# Nanobody variants against a Methanospirillum toxin-antitoxin protein

The target was the cytotoxic translational repressor of a toxin-antitoxin stability system from Methanospirillum.

Target sequence: MKVEVEIKACNFVKELPIKGRRIILKQLRRLEEPFLVSEIEKIGHDVYRLHIGRTYTVFFMIYPEGDLVRVTDILPIKTAHKRYNRFA

Starting nanobody, numbered sequentially along the chain: QVQLQESGGGLVQPGGSLRLSCAASGFTFSDDWMYWVRQAPEKGLEWVSTISYDGNYQYYADSVKGRFTVSRDNAKNTLYLQMNSLKPEDAAQYYCAKFPSGGSPGSHKYRGQGTQVTVSS

All structures and outcomes were computed predictions, and none was checked by experiment.

## Trial 1

Mutating binder tyrosine 59 to arginine and phenylalanine 99 to tyrosine was evaluated against the starting baseline, and the predicted effect on binding was unfavorable. In CDR2, Tyr59 had rested against target Pro64 and Glu65, hydrogen bonding to the latter's backbone. In CDR3, Phe99 had covered target Phe35, Ile40 and Tyr48. Both replacements added polarity, but the variant could not be placed reliably, and neither could be blamed alone.

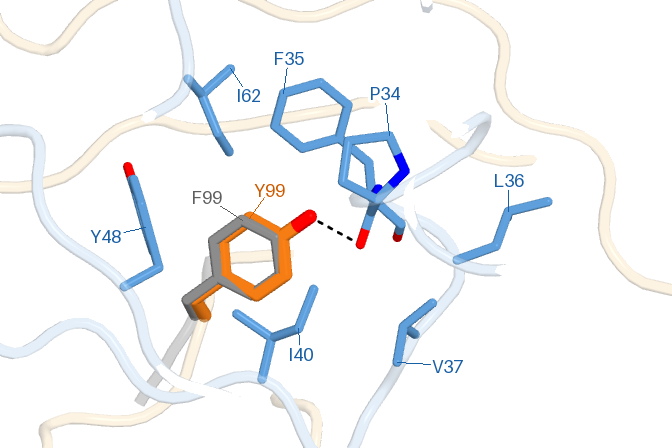
Phenylalanine 99 to tyrosine, with the old side chain gray, the new one orange, and target residues including Phe35, Ile40 and Tyr48 blue. The close-ups each come from a single predicted structure, whose polar contacts are dashed; the discussion ignores those that don't recur across predictions.

## Trial 2

The computed effect of aspartate 31 to isoleucine with proline 105 to leucine was a reduction in binding. Binder Asp31, in CDR1, had made a backbone hydrogen bond to target Lys42, while Pro105 in CDR3 had no consistent partner. No dependable binding geometry emerged to explain the loss, and the baseline stood.

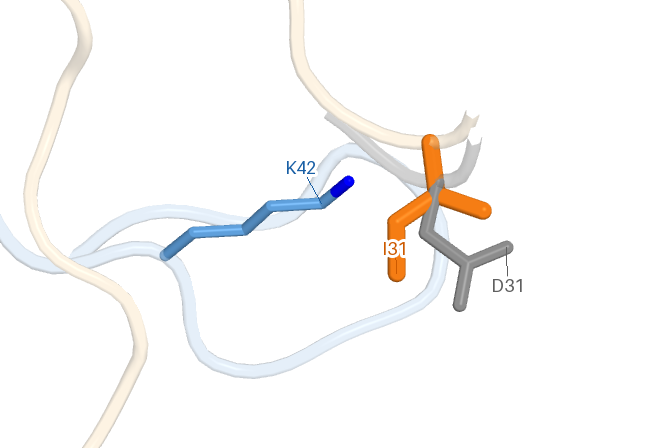
Aspartate 31 to isoleucine, beside target Lys42.

## Trial 3

Against the baseline, aspartate 32 to phenylalanine was predicted to leave binding about the same. This CDR1 position lost its salt bridge to target Lys42, and the ring found no lasting contact. The binder shifted, its Pro100 trading a backbone hydrogen bond with Lys42 for packing against target Ile40, Lys42 and Tyr48, which may have compensated. The mutation was not kept.

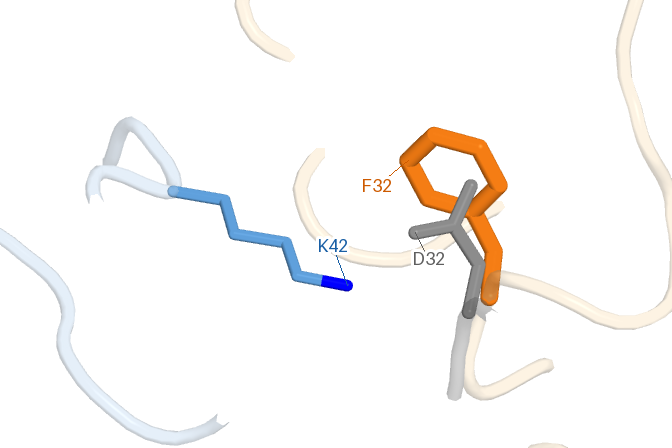
Aspartate 32 to phenylalanine, with target Lys42.

## Trial 4

For proline 105 to threonine, the modelled binding verdict was steady. Neither residue consistently reached the target from this part of CDR3, so the added hydroxyl probably had little to act on. The baseline was unchanged.

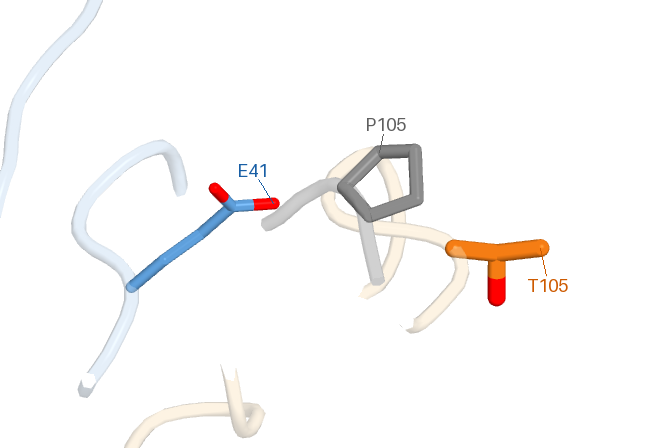
Proline 105 to threonine, with target Glu41.

## Trial 5

Under tryptophan 33 to phenylalanine and tyrosine 53 to glutamine, predicted affinity moved upward, and the pair entered the baseline. In CDR1, Trp33 had met only target Pro64, whereas Phe33 also reached Phe35, Tyr48 and Ile62. In CDR2, Tyr53 had leaned on target His45, while Gln53 only grazed Tyr48 and Pro64. Binder Ser52 gained contact with Pro64, and binder Tyr59 moved from Pro64 to Phe35. The smaller ring plausibly fitted this hydrophobic patch better, though neither mutation was tested alone.

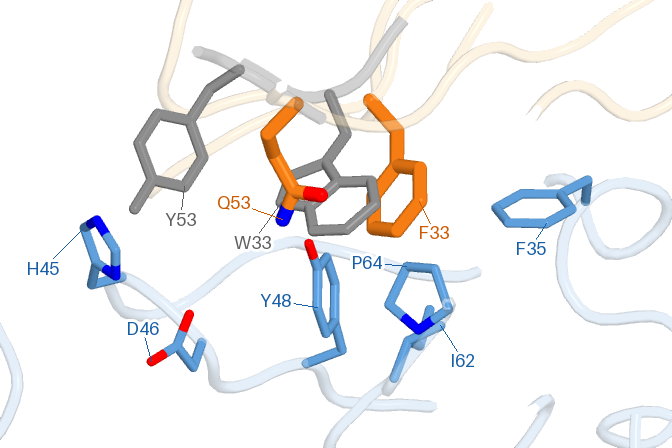
Tryptophan 33 to phenylalanine and tyrosine 53 to glutamine, among target Phe35, His45, Tyr48, Ile62 and Pro64.

## Trial 6

Threonine 50 to methionine was assessed for binding, and the computed call was unfavorable. Both side chains touched target Phe35 from CDR2. Binder Tyr59, however, left Phe35 for target Pro64, where it also hydrogen bonded to the backbone. The longer methionine may have crowded that tyrosine out of a useful aromatic contact, and Thr50 was retained.

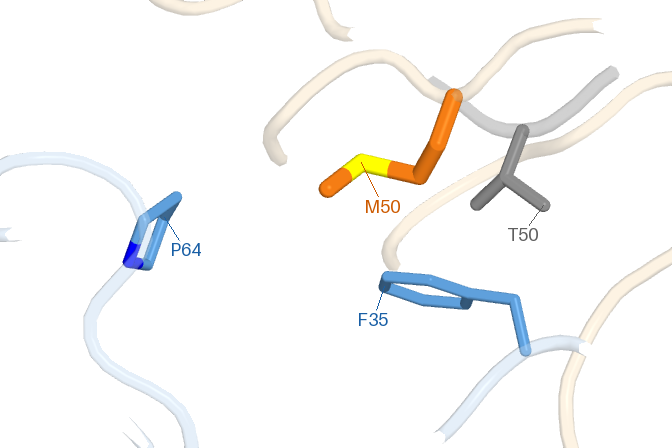
Threonine 50 to methionine, with target Phe35 and Pro64.

## Trial 7

Judged against the baseline, aspartate 32 to glutamine reduced predicted binding and was dropped. The neutral amide still lay against target Lys42 but could not form the salt bridge, and binder Asp31 lost its backbone hydrogen bond to that lysine. Phenylalanine had removed the charge without penalty on the earlier baseline, so the cost here may have come from losing both bonds with no new packing elsewhere.

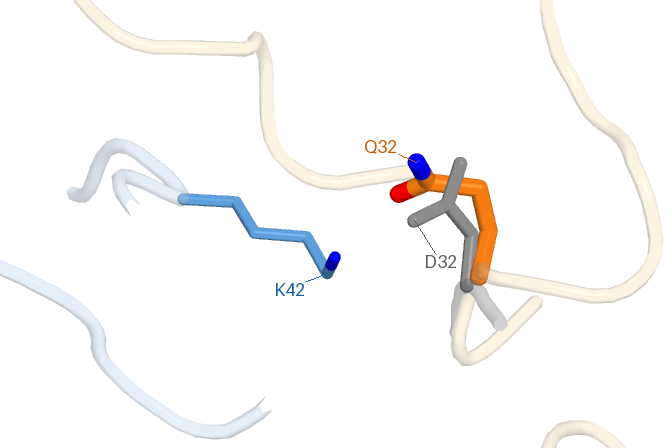
Aspartate 32 to glutamine, next to target Lys42.

## Trial 8

Histidine 108 to arginine was predicted to leave the nanobody an essentially unchanged binder. This CDR3 position made no persistent target contact in either form, so the longer, positive side chain apparently found no partner. His108 stayed.

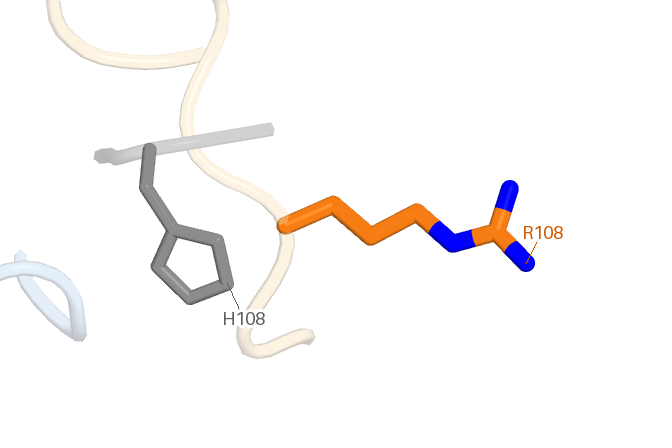
Histidine 108 to arginine, with the old binder laid onto the new pose and no target residue near enough to draw.

## Trial 9

The predicted binding verdict on phenylalanine 99 to methionine was a severe worsening. The ring had sat against target Phe35, Ile40 and Tyr48, and without it the binder had no trustworthy placement. Methionine is hydrophobic but narrow and flexible, which suggested that this site needed a broad, rigid surface as well. The mutation was discarded.

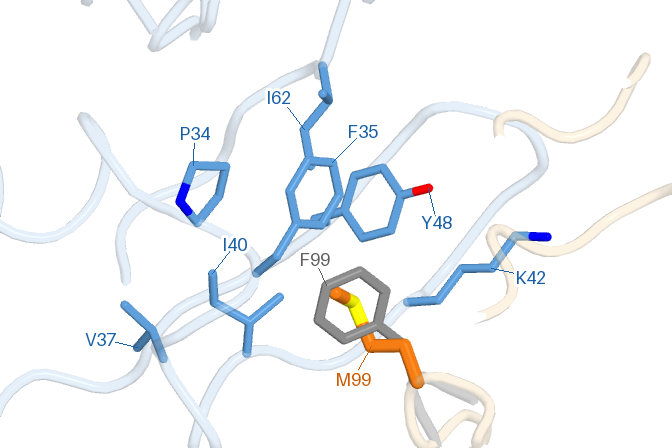
Phenylalanine 99 to methionine, among target Phe35, Ile40, Tyr48 and Ile62.

## Trial 10

With phenylalanine 99 to tryptophan, modelled affinity rose, and this variant became the baseline. Trp99 preserved the contacts with target Phe35, Ile40 and Tyr48, extended to Pro34 and Ile62, and hydrogen bonded to the backbone of target Val37. The larger indole probably filled the hydrophobic site more completely, while offering a hydrogen bond donor that phenylalanine lacks.

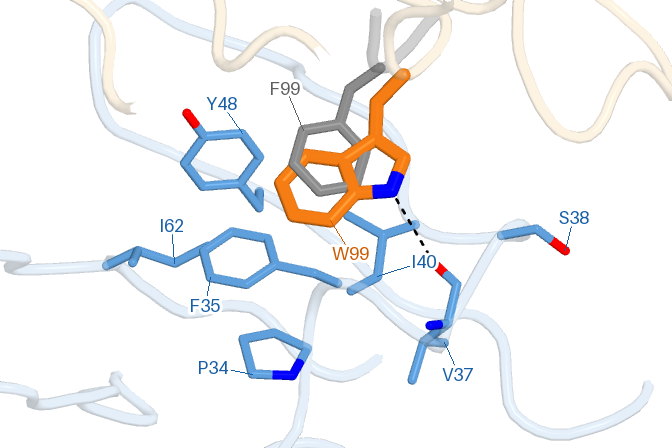
Phenylalanine 99 to tryptophan, among target Pro34, Phe35, Val37, Ile40, Tyr48 and Ile62.

## Trial 11

Tyrosine 57 to threonine and glycine 102 to glutamate were evaluated together, and the binding prediction was strongly unfavorable. In CDR3, Glu102 kept glycine's backbone hydrogen bond with target Lys42, added contacts with target Ile43, Arg49 and Tyr84, and formed a salt bridge with Arg49.

In CDR2, however, Tyr57 had spanned target Pro64 and Glu65, and Thr57 reached only Pro64. Binder Asp54 came close to the likewise negative Glu65, and binder Tyr35 lost target Phe35. Repulsion and lost aromatic packing may have outweighed the gains, but the two mutations' shares were unresolved. Neither was kept.

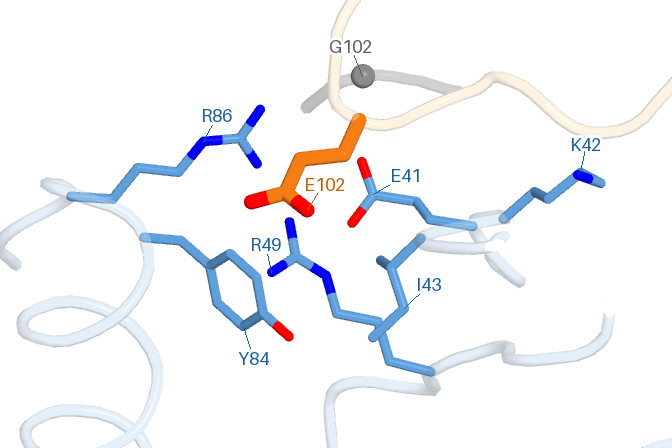
Glycine 102 to glutamate, with target Lys42, Ile43, Arg49 and Tyr84.

## Trial 12

The expected effect of serine 101 to asparagine on binding was neutral. Both small polar residues merely brushed target Lys42 from CDR3, and the amide added no interaction. Ser101 remained in the baseline.

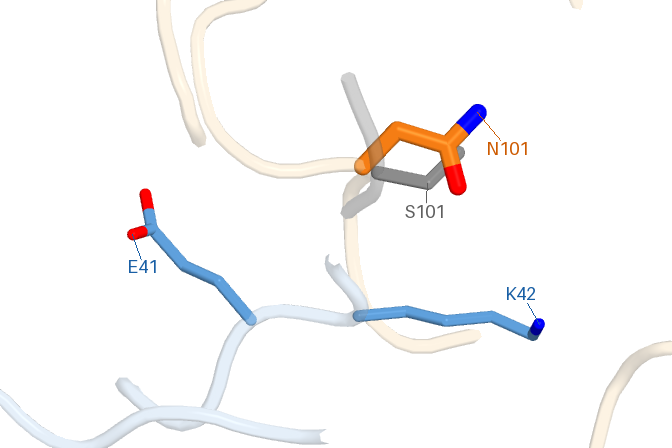
Serine 101 to asparagine, near target Glu41 and Lys42.

## Trial 13

Against the baseline, phenylalanine 33 to serine was predicted to make a far poorer binder. Phe33 had engaged target Phe35, Tyr48, Ile62 and Pro64, whereas the serine variant gave no reliable complex. A small polar side chain presumably could not cover this largely nonpolar surface, and Phe33 was retained.

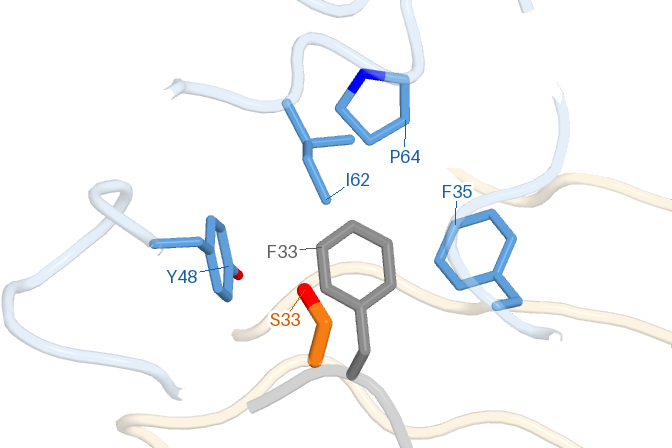
Phenylalanine 33 to serine, with target Phe35, Tyr48, Ile62 and Pro64.

## Trial 14

For proline 100 to leucine, the computed verdict was that binding held steady. The hydrogen bond between this CDR3 residue and target Lys42 survived, likely because it joined two backbones and needed no particular side chain. Binder Trp99 picked up target Ser38, while binder Ser52 lost target Pro64. The baseline stood.

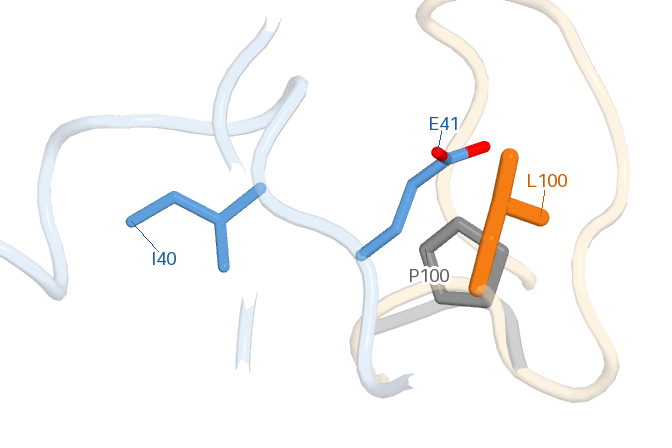
Proline 100 to leucine, beside target Ile40 and Glu41.

## Trial 15

Under aspartate 32 to glutamate and threonine 50 to methionine, predicted affinity moved downward. Glu32 formed a salt bridge with target Lys42, which Asp32 had simply rested against in this baseline, and Met50 maintained contact with target Phe35. The binder shifted, bringing its Pro100 against target Ile40, Glu41 and Lys42. Meanwhile binder Phe33 lost target Tyr48, and binder Tyr35 and framework Trp47 both lost target Phe35. The disturbance there echoed Met50 alone in trial 6, although a contribution from Glu32 could not be excluded. Both were dropped.

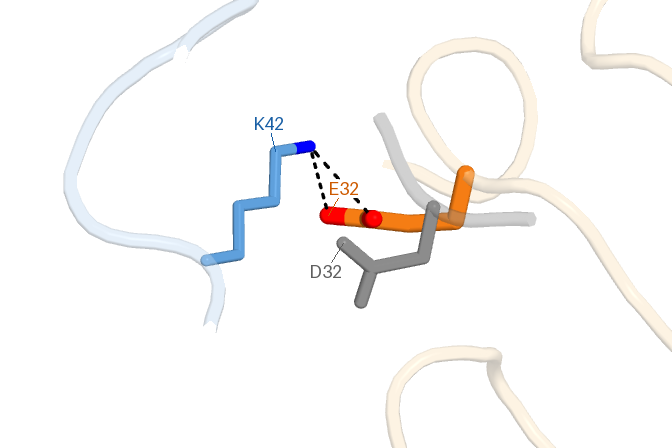
Aspartate 32 to glutamate, with target Lys42.

## Trial 16

Aspartate 31 to serine was assessed for binding, and the modelled call was neutral. In this baseline Asp31 only skimmed target Lys42 and His45, while Ser31 made a backbone hydrogen bond to Lys42. The negative charge here therefore seemed dispensable, but the mutation was not carried forward.

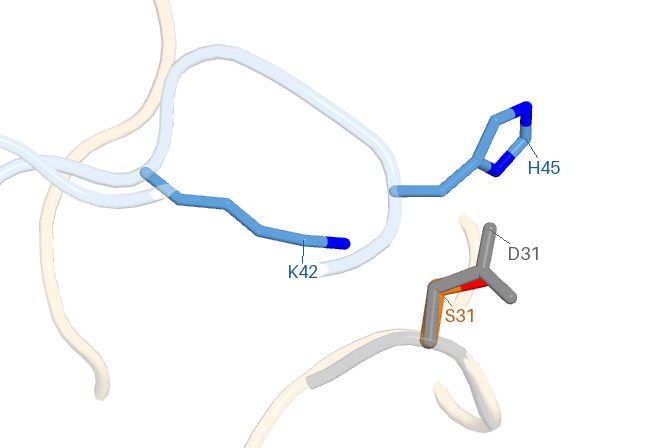
Aspartate 31 to serine, near target Lys42 and His45.

## Trial 17

The predicted effect of binder tyrosine 35 to methionine was an improvement in binding, and it joined the baseline. Both CDR1 side chains lay against target Phe35. Binder Pro100 exchanged its backbone hydrogen bond for packing against target Ile40, Glu41 and Lys42. Binder Phe33 lost target Tyr48, and binder Trp99 lost its hydrogen bond to target Val37. Flexible methionine may have conformed better to Phe35, but these mixed changes did not clearly explain the gain.

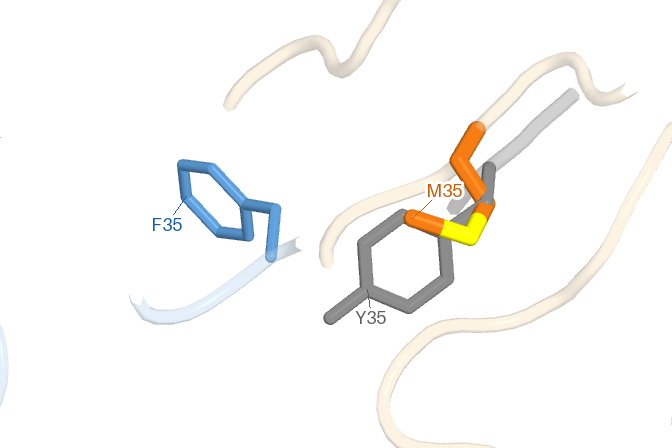
Binder tyrosine 35 to methionine, beside target Phe35.

## Trial 18

Phenylalanine 33 to tyrosine with proline 105 to isoleucine was predicted to leave binding about level with the baseline. Tyr33 held target Phe35 but gave up Ile62 and Pro64, and binder Ser52 also lost Pro64. Binder Pro105 had by now met target Ser38, a contact Ile105 lacked. The contacts did not reveal why these losses cost so little, and neither mutation was kept.

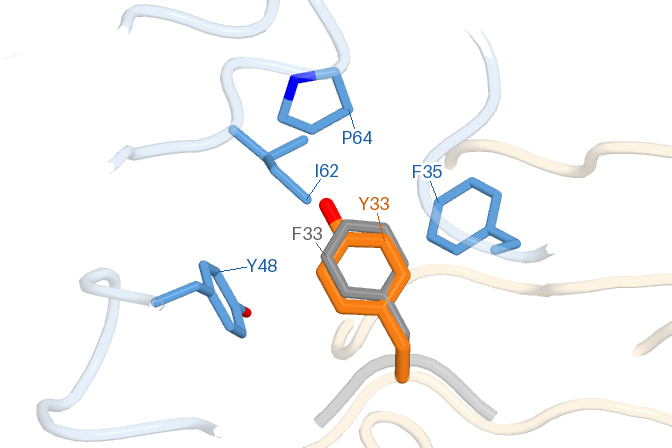
Phenylalanine 33 to tyrosine, with target Phe35, Tyr48, Ile62 and Pro64.

## The best design and what the predictions favored

The design from trial 17 ranked highest, with predicted binding far better than the start. It carried tryptophan 33 to phenylalanine, tyrosine 35 to methionine, tyrosine 53 to glutamine and phenylalanine 99 to tryptophan, and its interface was modelled with confidence.

Final sequence: QVQLQESGGGLVQPGGSLRLSCAASGFTFSDDFMMWVRQAPEKGLEWVSTISQDGNYQYYADSVKGRFTVSRDNAKNTLYLQMNSLKPEDAAQYYCAKWPSGGSPGSHKYRGQGTQVTVSS

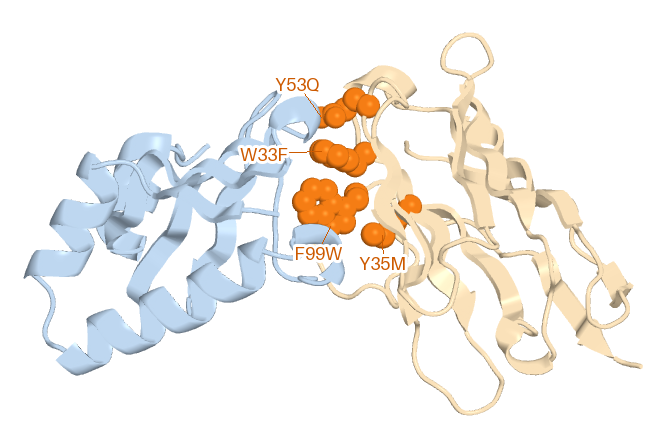
The whole final complex, with the target pale blue, the binder pale orange, and side chains differing from the start as orange spheres.

The predictions favored well-fitted hydrophobic coverage of target Phe35, Ile40, Tyr48, Ile62 and Pro64. Binder position 99 did best with the broad ring of tryptophan, and position 33 suited phenylalanine, with tyrosine tolerated in a paired mutation. Around target Phe35, the preferred binder arrangement was flexible Met35 and compact Thr50 alongside aromatic Trp47 and Tyr59. Binder Ser52 and Tyr57 covered target Pro64, with Tyr57 also reaching Glu65.

At target Lys42, the best design used the backbone of Asp31, the negative charge of Asp32 and packing from Pro100. Binder positions 31, 100, 101, 105 and 108 each tolerated a single replacement without gain.

The predictions argued against serine at binder position 33, methionine at 50 or 99, and glutamine at 32. Replacing Tyr57 or Tyr59 also looked risky, though each was tested only alongside another mutation. Overall, they favored preserving the hydrophobic center, since variants that gained a salt bridge while losing contact with target Phe35 fared worse.